# A minibinder against a glycosyltransferase family A protein from Aeromonas caviae

Target, the Aeromonas caviae glycosyltransferase family A protein (possibly one domain of it): MCVSIVIPCYQQEEYLTRALESIDAQDYQDIEVIVVDDGSVKPVEIIKEKYAFPIKLIRQTNQGLSAARNTGIANSSGSLIKFLDADDKLLPGCIRMQAVSLERETSAVNIIGFVEIDEETNAEAEIIPAFGDPLSALMMDNLAPIHSYMFVKSAVENIGRFSTDERIVYGDGI

Starting minibinder, 64 residues: MKEKLYLILQYGKDGTPSIWVFLEDENGELEEIAYYSPEELKKETDNLEDIVKKAYEEYLEEKQ

The predicted pose of the binder on its target:
């Protein structure tokens, strides 16, 4: 299945190379990237030929992170959606693990984490999701980093996308 | 020797959760070692780290 990775970018072009390199390091081939330049003062420029995956670069007037994510969804062609902020990196191998798991079941979303266990029975965890309503948690940004999530695209479209109005998010609904 | 375990917390259309646990070996190869259906998860703690540790312990017992 094709995975569309949506990268909103505002005044963060200098971080974007590291984000793109973390995608290039994945062991999954069927990827497209949508970079949404949310009105950076200096327009974002990308040397697309540097990367093995197609890149769509879309520029819009500044409307904020949620609007930029919604633009990315609207311009995506993949069946699966993953978000990556321009100043973040993907976990190694996460695209393949998440995409394959979503293919196995009729699901809407998954969240990846990991634990390291020492032979001496010590455990260390870096990212552990929590049980909860993933749609509510995503809108409140409080269960896991956004780049830990992978969505079936139709599930994101059915939930009405990310809210762009603070009043709607925090007391008057959804 | 350190073992790396990945968990995938997956939600169905009805909002019910399932969990996949994968073990990464020294060569970077992944083995699915556990799956917990929504019904099985009702019998577990809500601490995902403990679930992963339990899956690993059961996997090791199976290999004896």
């Amino acid at each position: 299945m094709c995975v569309s990775i949506v990268i909103p970018c505002y005044q963060q072009e200098e971080y974007l190379t590291r984000a793109l390199e973390s995608i290039d390091a994945q062991d999954y081939q069927d990827i497209e990237v949508i970079v949404v330049d949310d009105g950076s003062v200096k327009p974002v420029e990308i040397i697309k030929e540097k990367y093995a995956f197609p890149i769509k670069l879309i520029r819009q007037t500044n409307q904020g992170l949620s609007a930029a994510r919604n633009t990315g969804i609207a311009n995506s062609s993949g069946s699966l959606i993953k978000f990556l902020d321009a100043d973040d990196k993907l976990l190694p191998g996460c695209i393949r693990m998440q995409a394959v798991s979503l293919e196995r079941e009729t699901s809407a979303v998954n969240i990846i984490g990991f634990v390291e266990i020492d032979e001496e029975t010590n455990a260390e965890a870096e990212i552990i999701p929590a049980f909860g309503d993933p749609l509510s948690a995503l809108m409140m940004d409080n269960l896991a980093p956004i780049h830990s999530y992978m969505f079936v695209k139709s599930a994101v479209e059915n939930i009405g996308r990310f809210s762009t109005d603070e009043r709607i998010v925090y007391g008057d609904g959804i | 020797m350190k073992e790396k375990l990945y968990l995938i917390l997956q939600y169905g259309k009805d909002g019910t959760p399932s969990i996949w646990v994968f073990l990464e070996d020294e060569n970077g190869e992944l083995e699915e070692i556990a799956y917990y259906s929504p019904e099985e998860l009702k019998k577990e703690t809500d601490n995902l780290e403990d679930i992963v540790k339990k899956a690993y312990e059961e996997y090791l017992e199976e290999k004896q």

The site combines a target strand, A108 to D118, with a helical surface bearing M97, Q98, S101 and R104 and loops that include E105 and P129 to G132. Binder strand 1 pairs with the target strand through backbone hydrogen bonds, while two further strands and two helices supply surrounding contacts. Residues numbered above 90 here always belong to the target, and all substitutions are in the binder.

All structures and effects on binding are computed, and none is measured. Each round modifies the working design, the best sequence up to that point, and is compared with it.

## Strand 1, helix 2 and the target's P129–F131 loop

Round 1 puts L7E+E32N into the sequence, and predicted affinity is much lower. Binder L7 packs against target G113 and P129, whereas glutamate keeps only the backbone hydrogen bond to G113. On strand 3, N32 cannot maintain the salt bridge that E32 makes with target R104. Binder I19 and L41 also leave F131. A charge in a nonpolar spot and a lost ion pair are both plausible costs, and the pair is discarded.

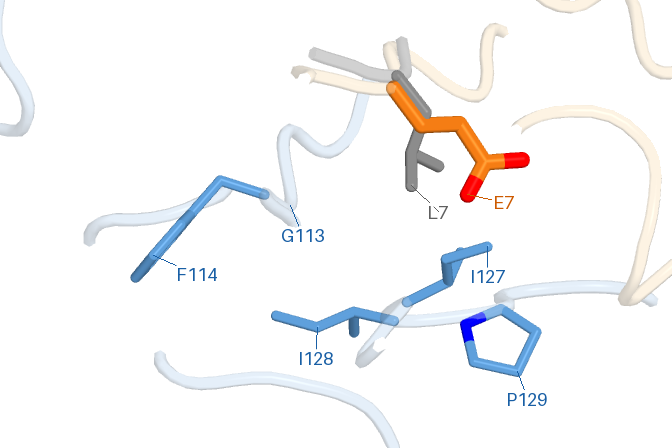
L7E near target G113, F114 and P129, with the old side chain in gray, the new one in orange and target residues in blue. The close-ups each come from a single predicted structure, whose polar contacts are dashed; the discussion ignores those that don't recur across predictions.

Round 2 assesses L48D, and the variant is predicted to bind less strongly than the working design. Binder L48, in helix 2, rests on target P129 and F131. Aspartate touches I127 and F131 instead, and binder L9 also loses P129. This hydrophobic surface probably offers a carboxylate little in return for the water it sheds. L48 stays.

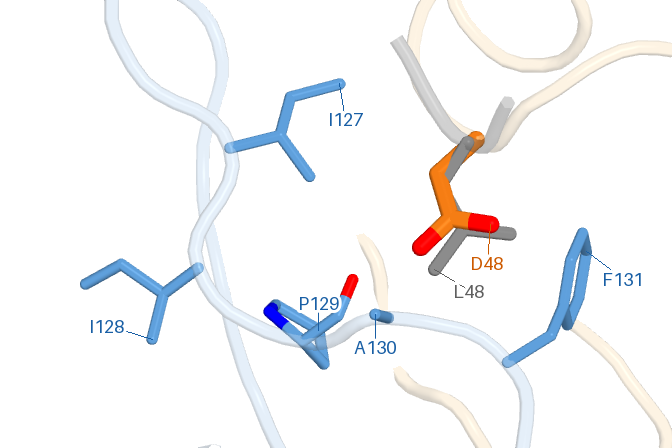
L48D beside target I127, P129 and F131.

In round 3, introducing I8L+L48E weakens the modelled interaction. Binder I8, on strand 1, lies against target M97, Q98, N110 and I112, and leucine keeps all of these except M97. E48 forms a hydrogen bond to the F131 backbone but gives up P129. The result is consistent with an acid being unwelcome at position 48, although the reshaped side chain at position 8 may contribute. Neither is kept.

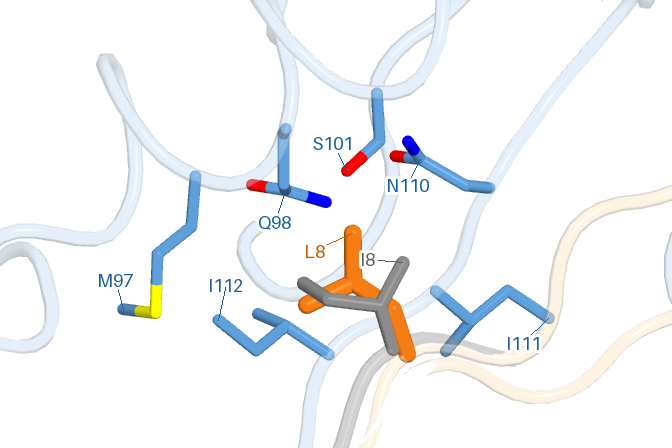
I8L among target M97, Q98, N110 and I112.

Round 4 tests L7K+I8T, and predicted binding deteriorates. K7 gains a salt bridge to target E126 but no longer packs on G113 or P129. The smaller, more polar T8 retains N110 and I112 while losing M97 and Q98. The new ion pair apparently cannot repay the packing lost on both faces of the strand, so the working design is unchanged.

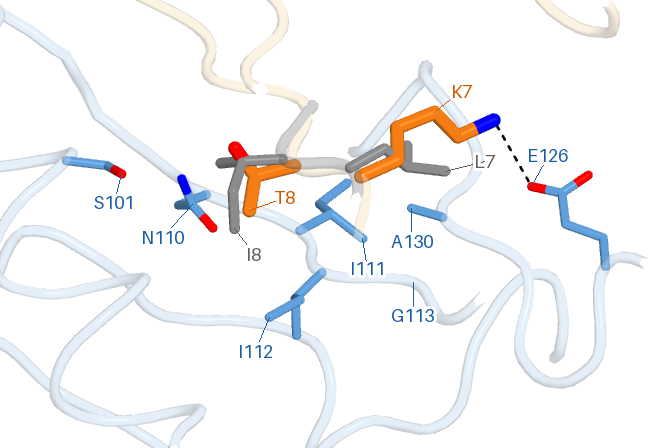
L7K and I8T with target N110, I112, G113 and E126.

With K4E+L7F in the sequence in round 5, computed affinity is lower. Binder K4 packs on target F114, whereas E4 loses that contact and sits near the like-charged E116. F7 spreads over G113, F114, V115 and A125 but leaves P129, as do binder L9 and L48. Charge repulsion or displacement of the target loop by the larger ring could account for the result. Both substitutions are dropped.

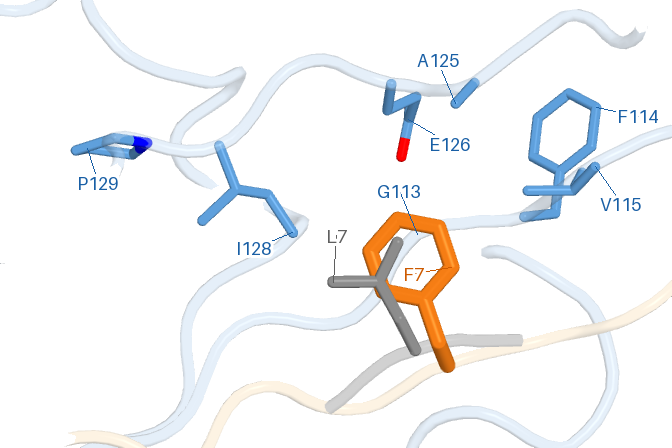
L7F against target G113, F114, V115 and A125, with P129 nearby.

Round 6 examines L48P, and this variant is predicted to bind more strongly than the working design. Proline trades the leucine's contact with target P129 for A130 and stays on F131. Elsewhere, binder Q10 gains a hydrogen bond to the L102 backbone and Y35 packs on E105. Unlike the acids tried here, proline is compact and uncharged, and it may suit both the loop surface and a position near the start of a helix. L48P is carried forward.

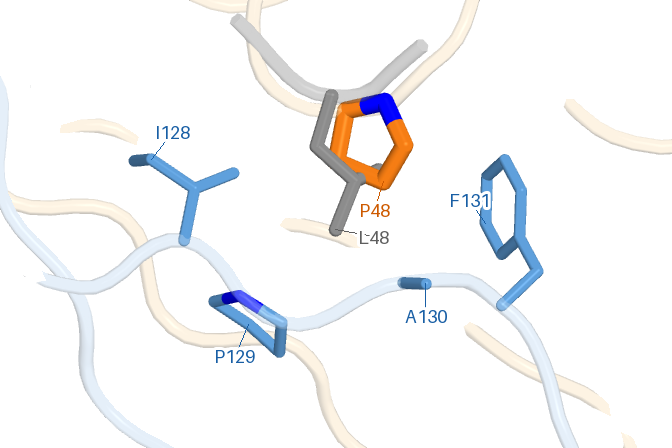
L48P beside target P129, A130 and F131.

## Side chains along the paired strand

Once Q10N is introduced in round 7, the modelled interaction persists essentially unaltered. Binder Q10 anchors a hydrogen-bond network involving target E105, S107, N110 and the backbones of S101 and L102. The shorter asparagine loses L102 and the packing on S107 but preserves the remaining hydrogen bonds. A neutral amide of either length seems adequate, and Q10 is retained.

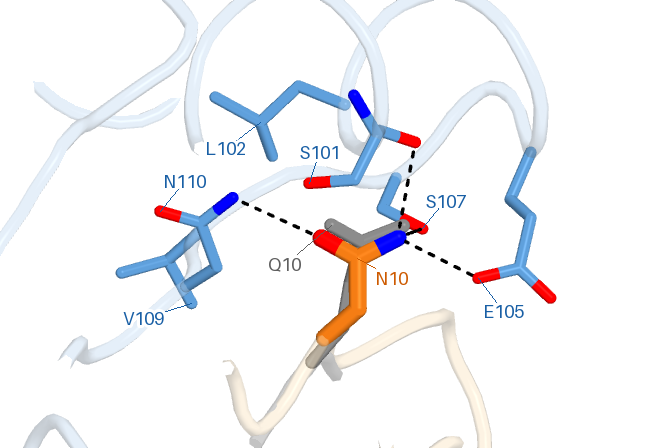
Q10N among target S101, L102, E105, S107 and N110.

For Y6W in round 8, predicted binding holds about steady. Tryptophan covers target M97, I112 and F114, as the tyrosine does, and reaches L91 as well, while binder Q10 loses its hydrogen bond to L102. The patch appears to accept either aromatic ring without rewarding the extra area. Y6 remains.

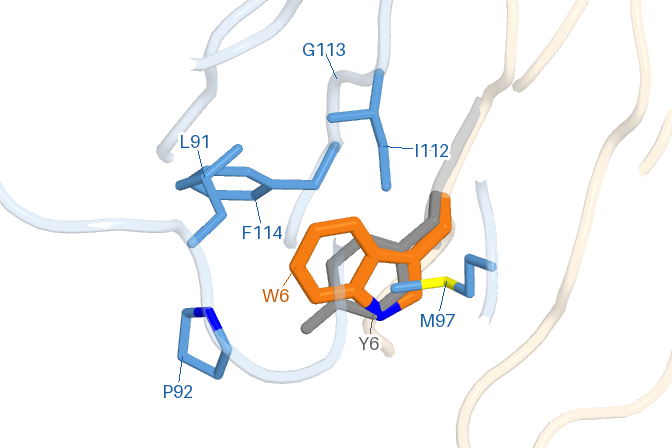
Y6W against target L91, M97, I112 and F114.

Round 9 places I8A+P48M in the sequence, and expected affinity is far lower. The variant has no reliably modelled binding pose, so its contacts cannot be interpreted. Alanine would remove most of the bulk that binder I8 sets against target M97, Q98 and I112, and methionine replaces the proline next to F131 with a long, flexible chain. Their effects cannot be separated, and neither is adopted.

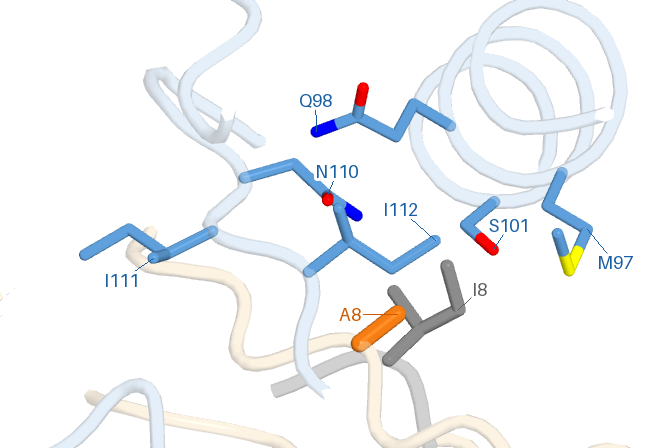
I8A with target M97, Q98, N110 and I112.

Round 10 assesses K4M, which is predicted to bind about as strongly as the working design. Methionine keeps the lysine's packing on target F114 and adds E116. This suggests that the position needs a long aliphatic chain more than a positive charge. With no clear gain, K4 stays.

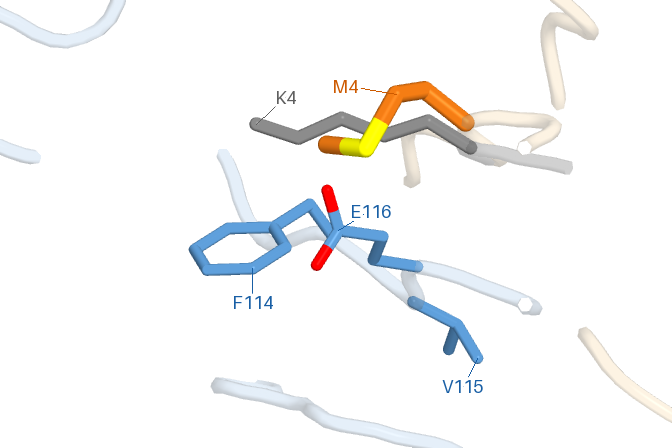
K4M beside target F114 and E116.

Introducing Y11L in round 11 greatly weakens the modelled interaction. Binder Y11 packs on target V109, I111, G132 and P134 and forms a hydrogen bond to the G132 backbone. Leucine maintains the strand pairing with A108 and V109 and still touches P134, but loses I111 and G132, including that hydrogen bond. Binder L7 and L9 also leave P129, and P17 leaves F131. The tyrosine's ring and hydroxyl probably help hold this loop against the binder, and Y11 is retained.

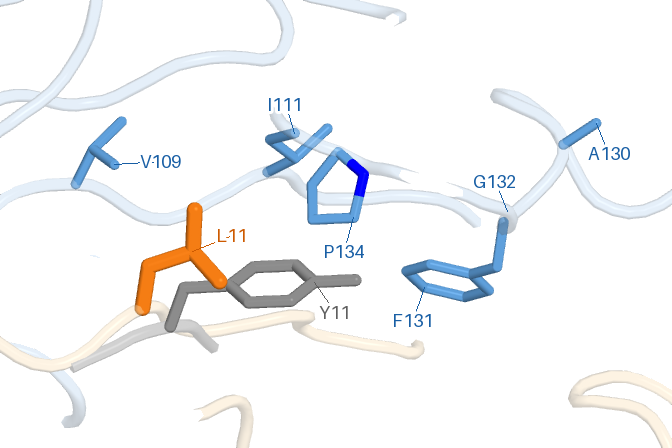
Y11L among target V109, I111, G132 and P134.

Round 12 tests G12A, and predicted binding is little changed. Both glycine and alanine only graze target T106, S107 and A108. The added methyl group seems to meet neither an obstacle nor a useful surface, so G12 is left in place.

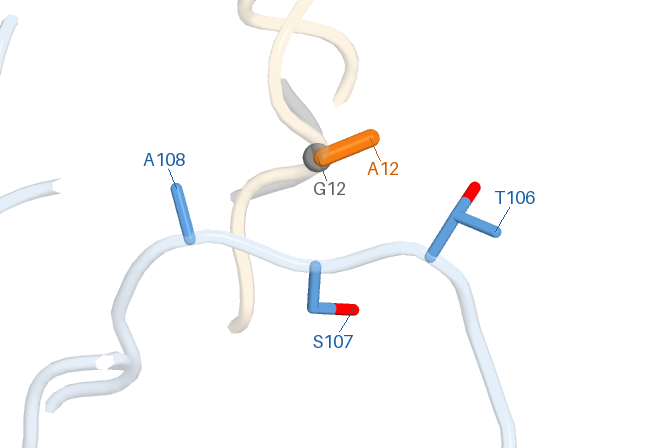
G12A near target T106, S107 and A108.

## Strand 1 with the adjoining helix and loop

Once L5I+E49I is in the sequence in round 13, computed affinity is lower. I5 keeps the backbone hydrogen bond to target V115 and adds packing on I117. In helix 2, I49 retains the glutamate's contact with I128 and adds V115. These contacts do not explain the decline; one possibility is that β-branched isoleucine suits the helix less well than glutamate. The pair is discarded.

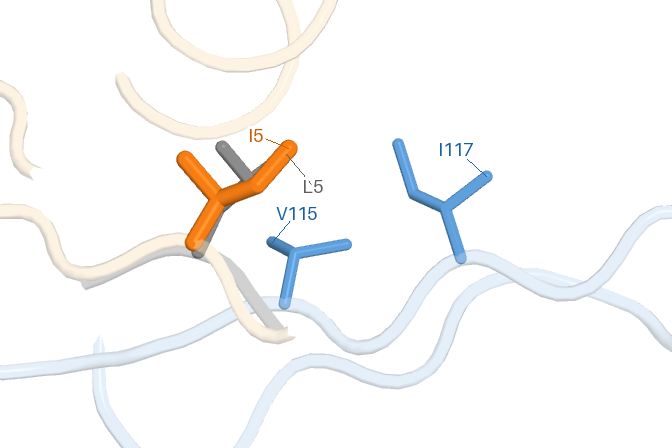
L5I beside target V115 and I117.

Round 14 examines I8H, and the variant is predicted to bind less strongly than the working design. Histidine touches the same target residues as isoleucine and adds hydrogen bonds to S101 and N110. However, binder Q10 loses its hydrogen bond to E105, and Y35 no longer packs there. This single substitution suggests that a polar ring fits poorly beside M97 and I112 and disturbs the neighbouring network. I8 stays.

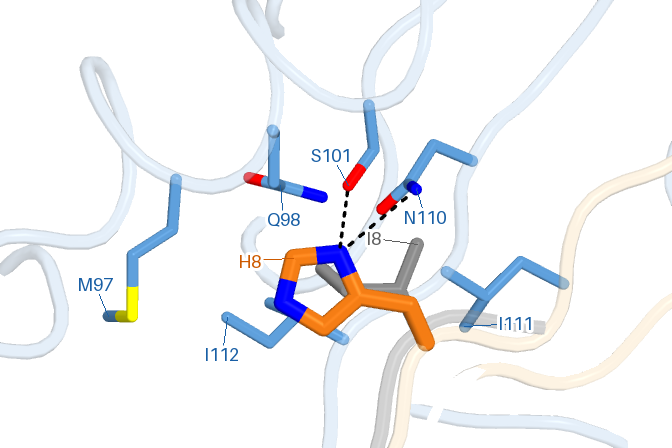
H8 of the I8H variant among target M97, Q98, S101, N110 and I112.

In round 15, introducing I8P+K13R sharply weakens the modelled interaction. No dependable pose emerges. Proline lacks a backbone NH and is likely to distort the middle of the pairing strand, whereas arginine is a conservative replacement for a loop lysine that touches target T106. Proline is the likelier cause, although it is not tested alone here. Neither substitution is kept.

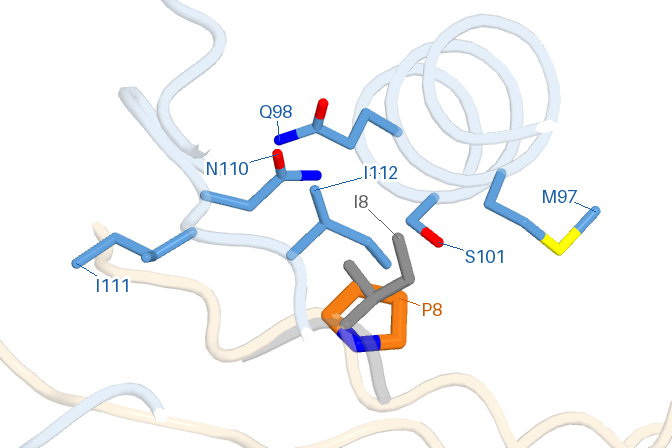
I8P with target M97, Q98, N110 and I112.

For K2N+V52F in round 16, predicted binding deteriorates severely. Binder K2 packs on target D118, but asparagine makes only glancing contact with E116 to D118, and M1 loses its backbone hydrogen bond to E119. F52 presses on F114 and V115, where valine scarcely reaches V115. Fraying at the strand end, crowding by the new ring, or both may be responsible. The working design is unchanged.

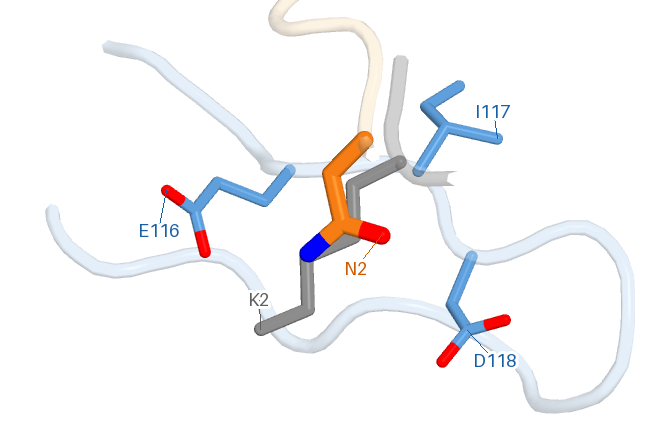
K2N near target E116, I117 and D118.

## The surface around target E105

With K13L+W20F in the sequence in round 17, predicted affinity is higher. Binder position 13 shifts from target T106, touched by lysine, to A108, a small nonpolar partner for leucine. On strand 2, F20 keeps the tryptophan's packing on R104 and E105 and adds S101, suggesting that the smaller ring sits closer to the target helix. Neither substitution can be credited separately, and both are carried forward.

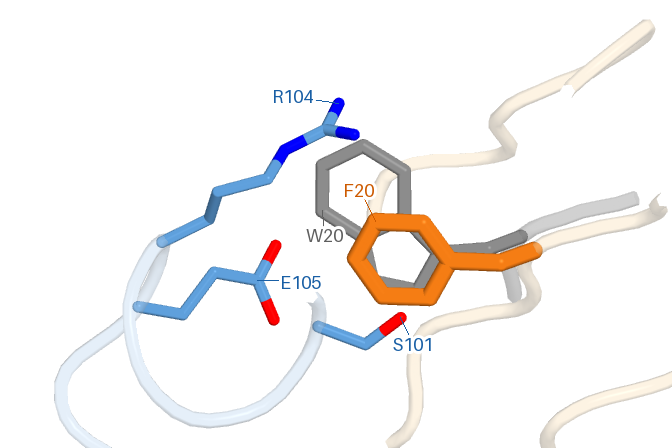
W20F against target S101, R104 and E105.

Round 18 assesses Q10K+L13Q, and the variant is predicted to bind far less strongly than the working design. K10 forms a salt bridge with target E105 but loses the hydrogen bonds to L102, S107 and N110. Binder S18, F20 and Y35 also lose contacts with E105, and Q13 moves from A108 back to T106. Lysine can only donate hydrogen bonds, so it probably cannot replace an amide that also accepts them, though the change at position 13 may share the cost. Both are dropped.

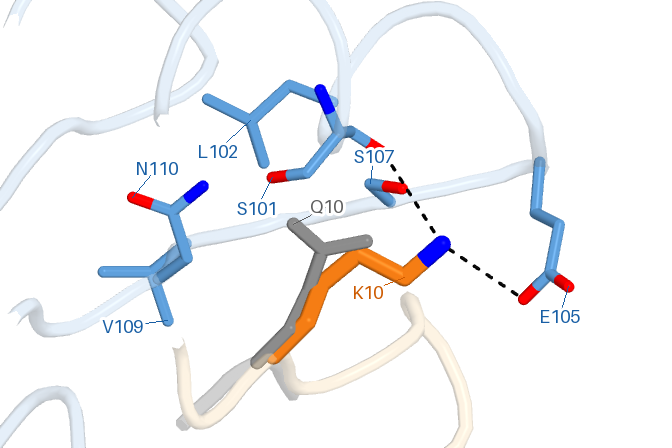
Q10K among target S101, L102, E105, S107 and N110.

## The whole interface

The best design carries K13L+W20F+L48P. Its interface is modelled with confidence, and it is predicted to bind far better than the starting design.

Final sequence: MKEKLYLILQYGLDGTPSIFVFLEDENGELEEIAYYSPEELKKETDNPEDIVKKAYEEYLEEKQ

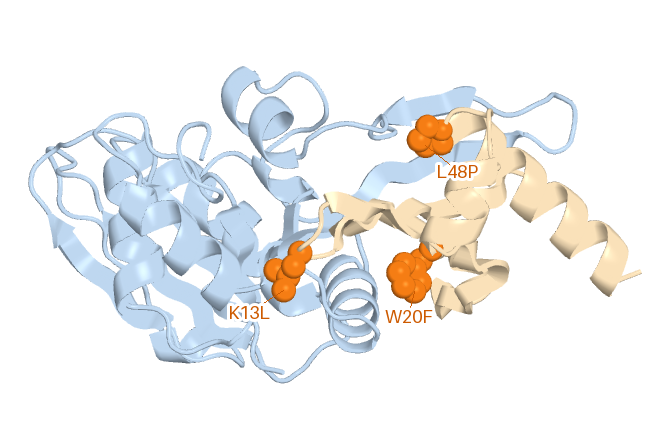
The final complex, with the target in pale blue, the binder in pale orange and side chains that differ from the start as orange spheres.

The predictions favor a binder whose first strand pairs continuously with the target from A108 to E119, with positions 7 to 11 carrying the core of the interface. They favor leucine at 7 against target P129, isoleucine at 8 against M97 and I112, a neutral amide at 10 in the network around E105 and N110, and tyrosine at 11 reaching the G132 backbone. The evidence for position 7 comes only from paired substitutions. Position 6 accepts tyrosine or tryptophan, position 4 lysine or methionine, and position 12 glycine or alanine.

Around this strand, the predictions favor proline at 48 against target A130 and F131, and the combination of leucine at 13 on A108 with phenylalanine at 20 on the target helix. They disfavor an acid at 48, histidine at 8 and leucine at 11. Less directly, they also weigh against charges at 7, lysine at 10, small residues or proline at 8, and loss of the salt bridge between binder E32 and target R104. Added salt bridges, hydrogen bonds or bulk bring no predicted gain in the variants that give up established packing or disturb the network around E105.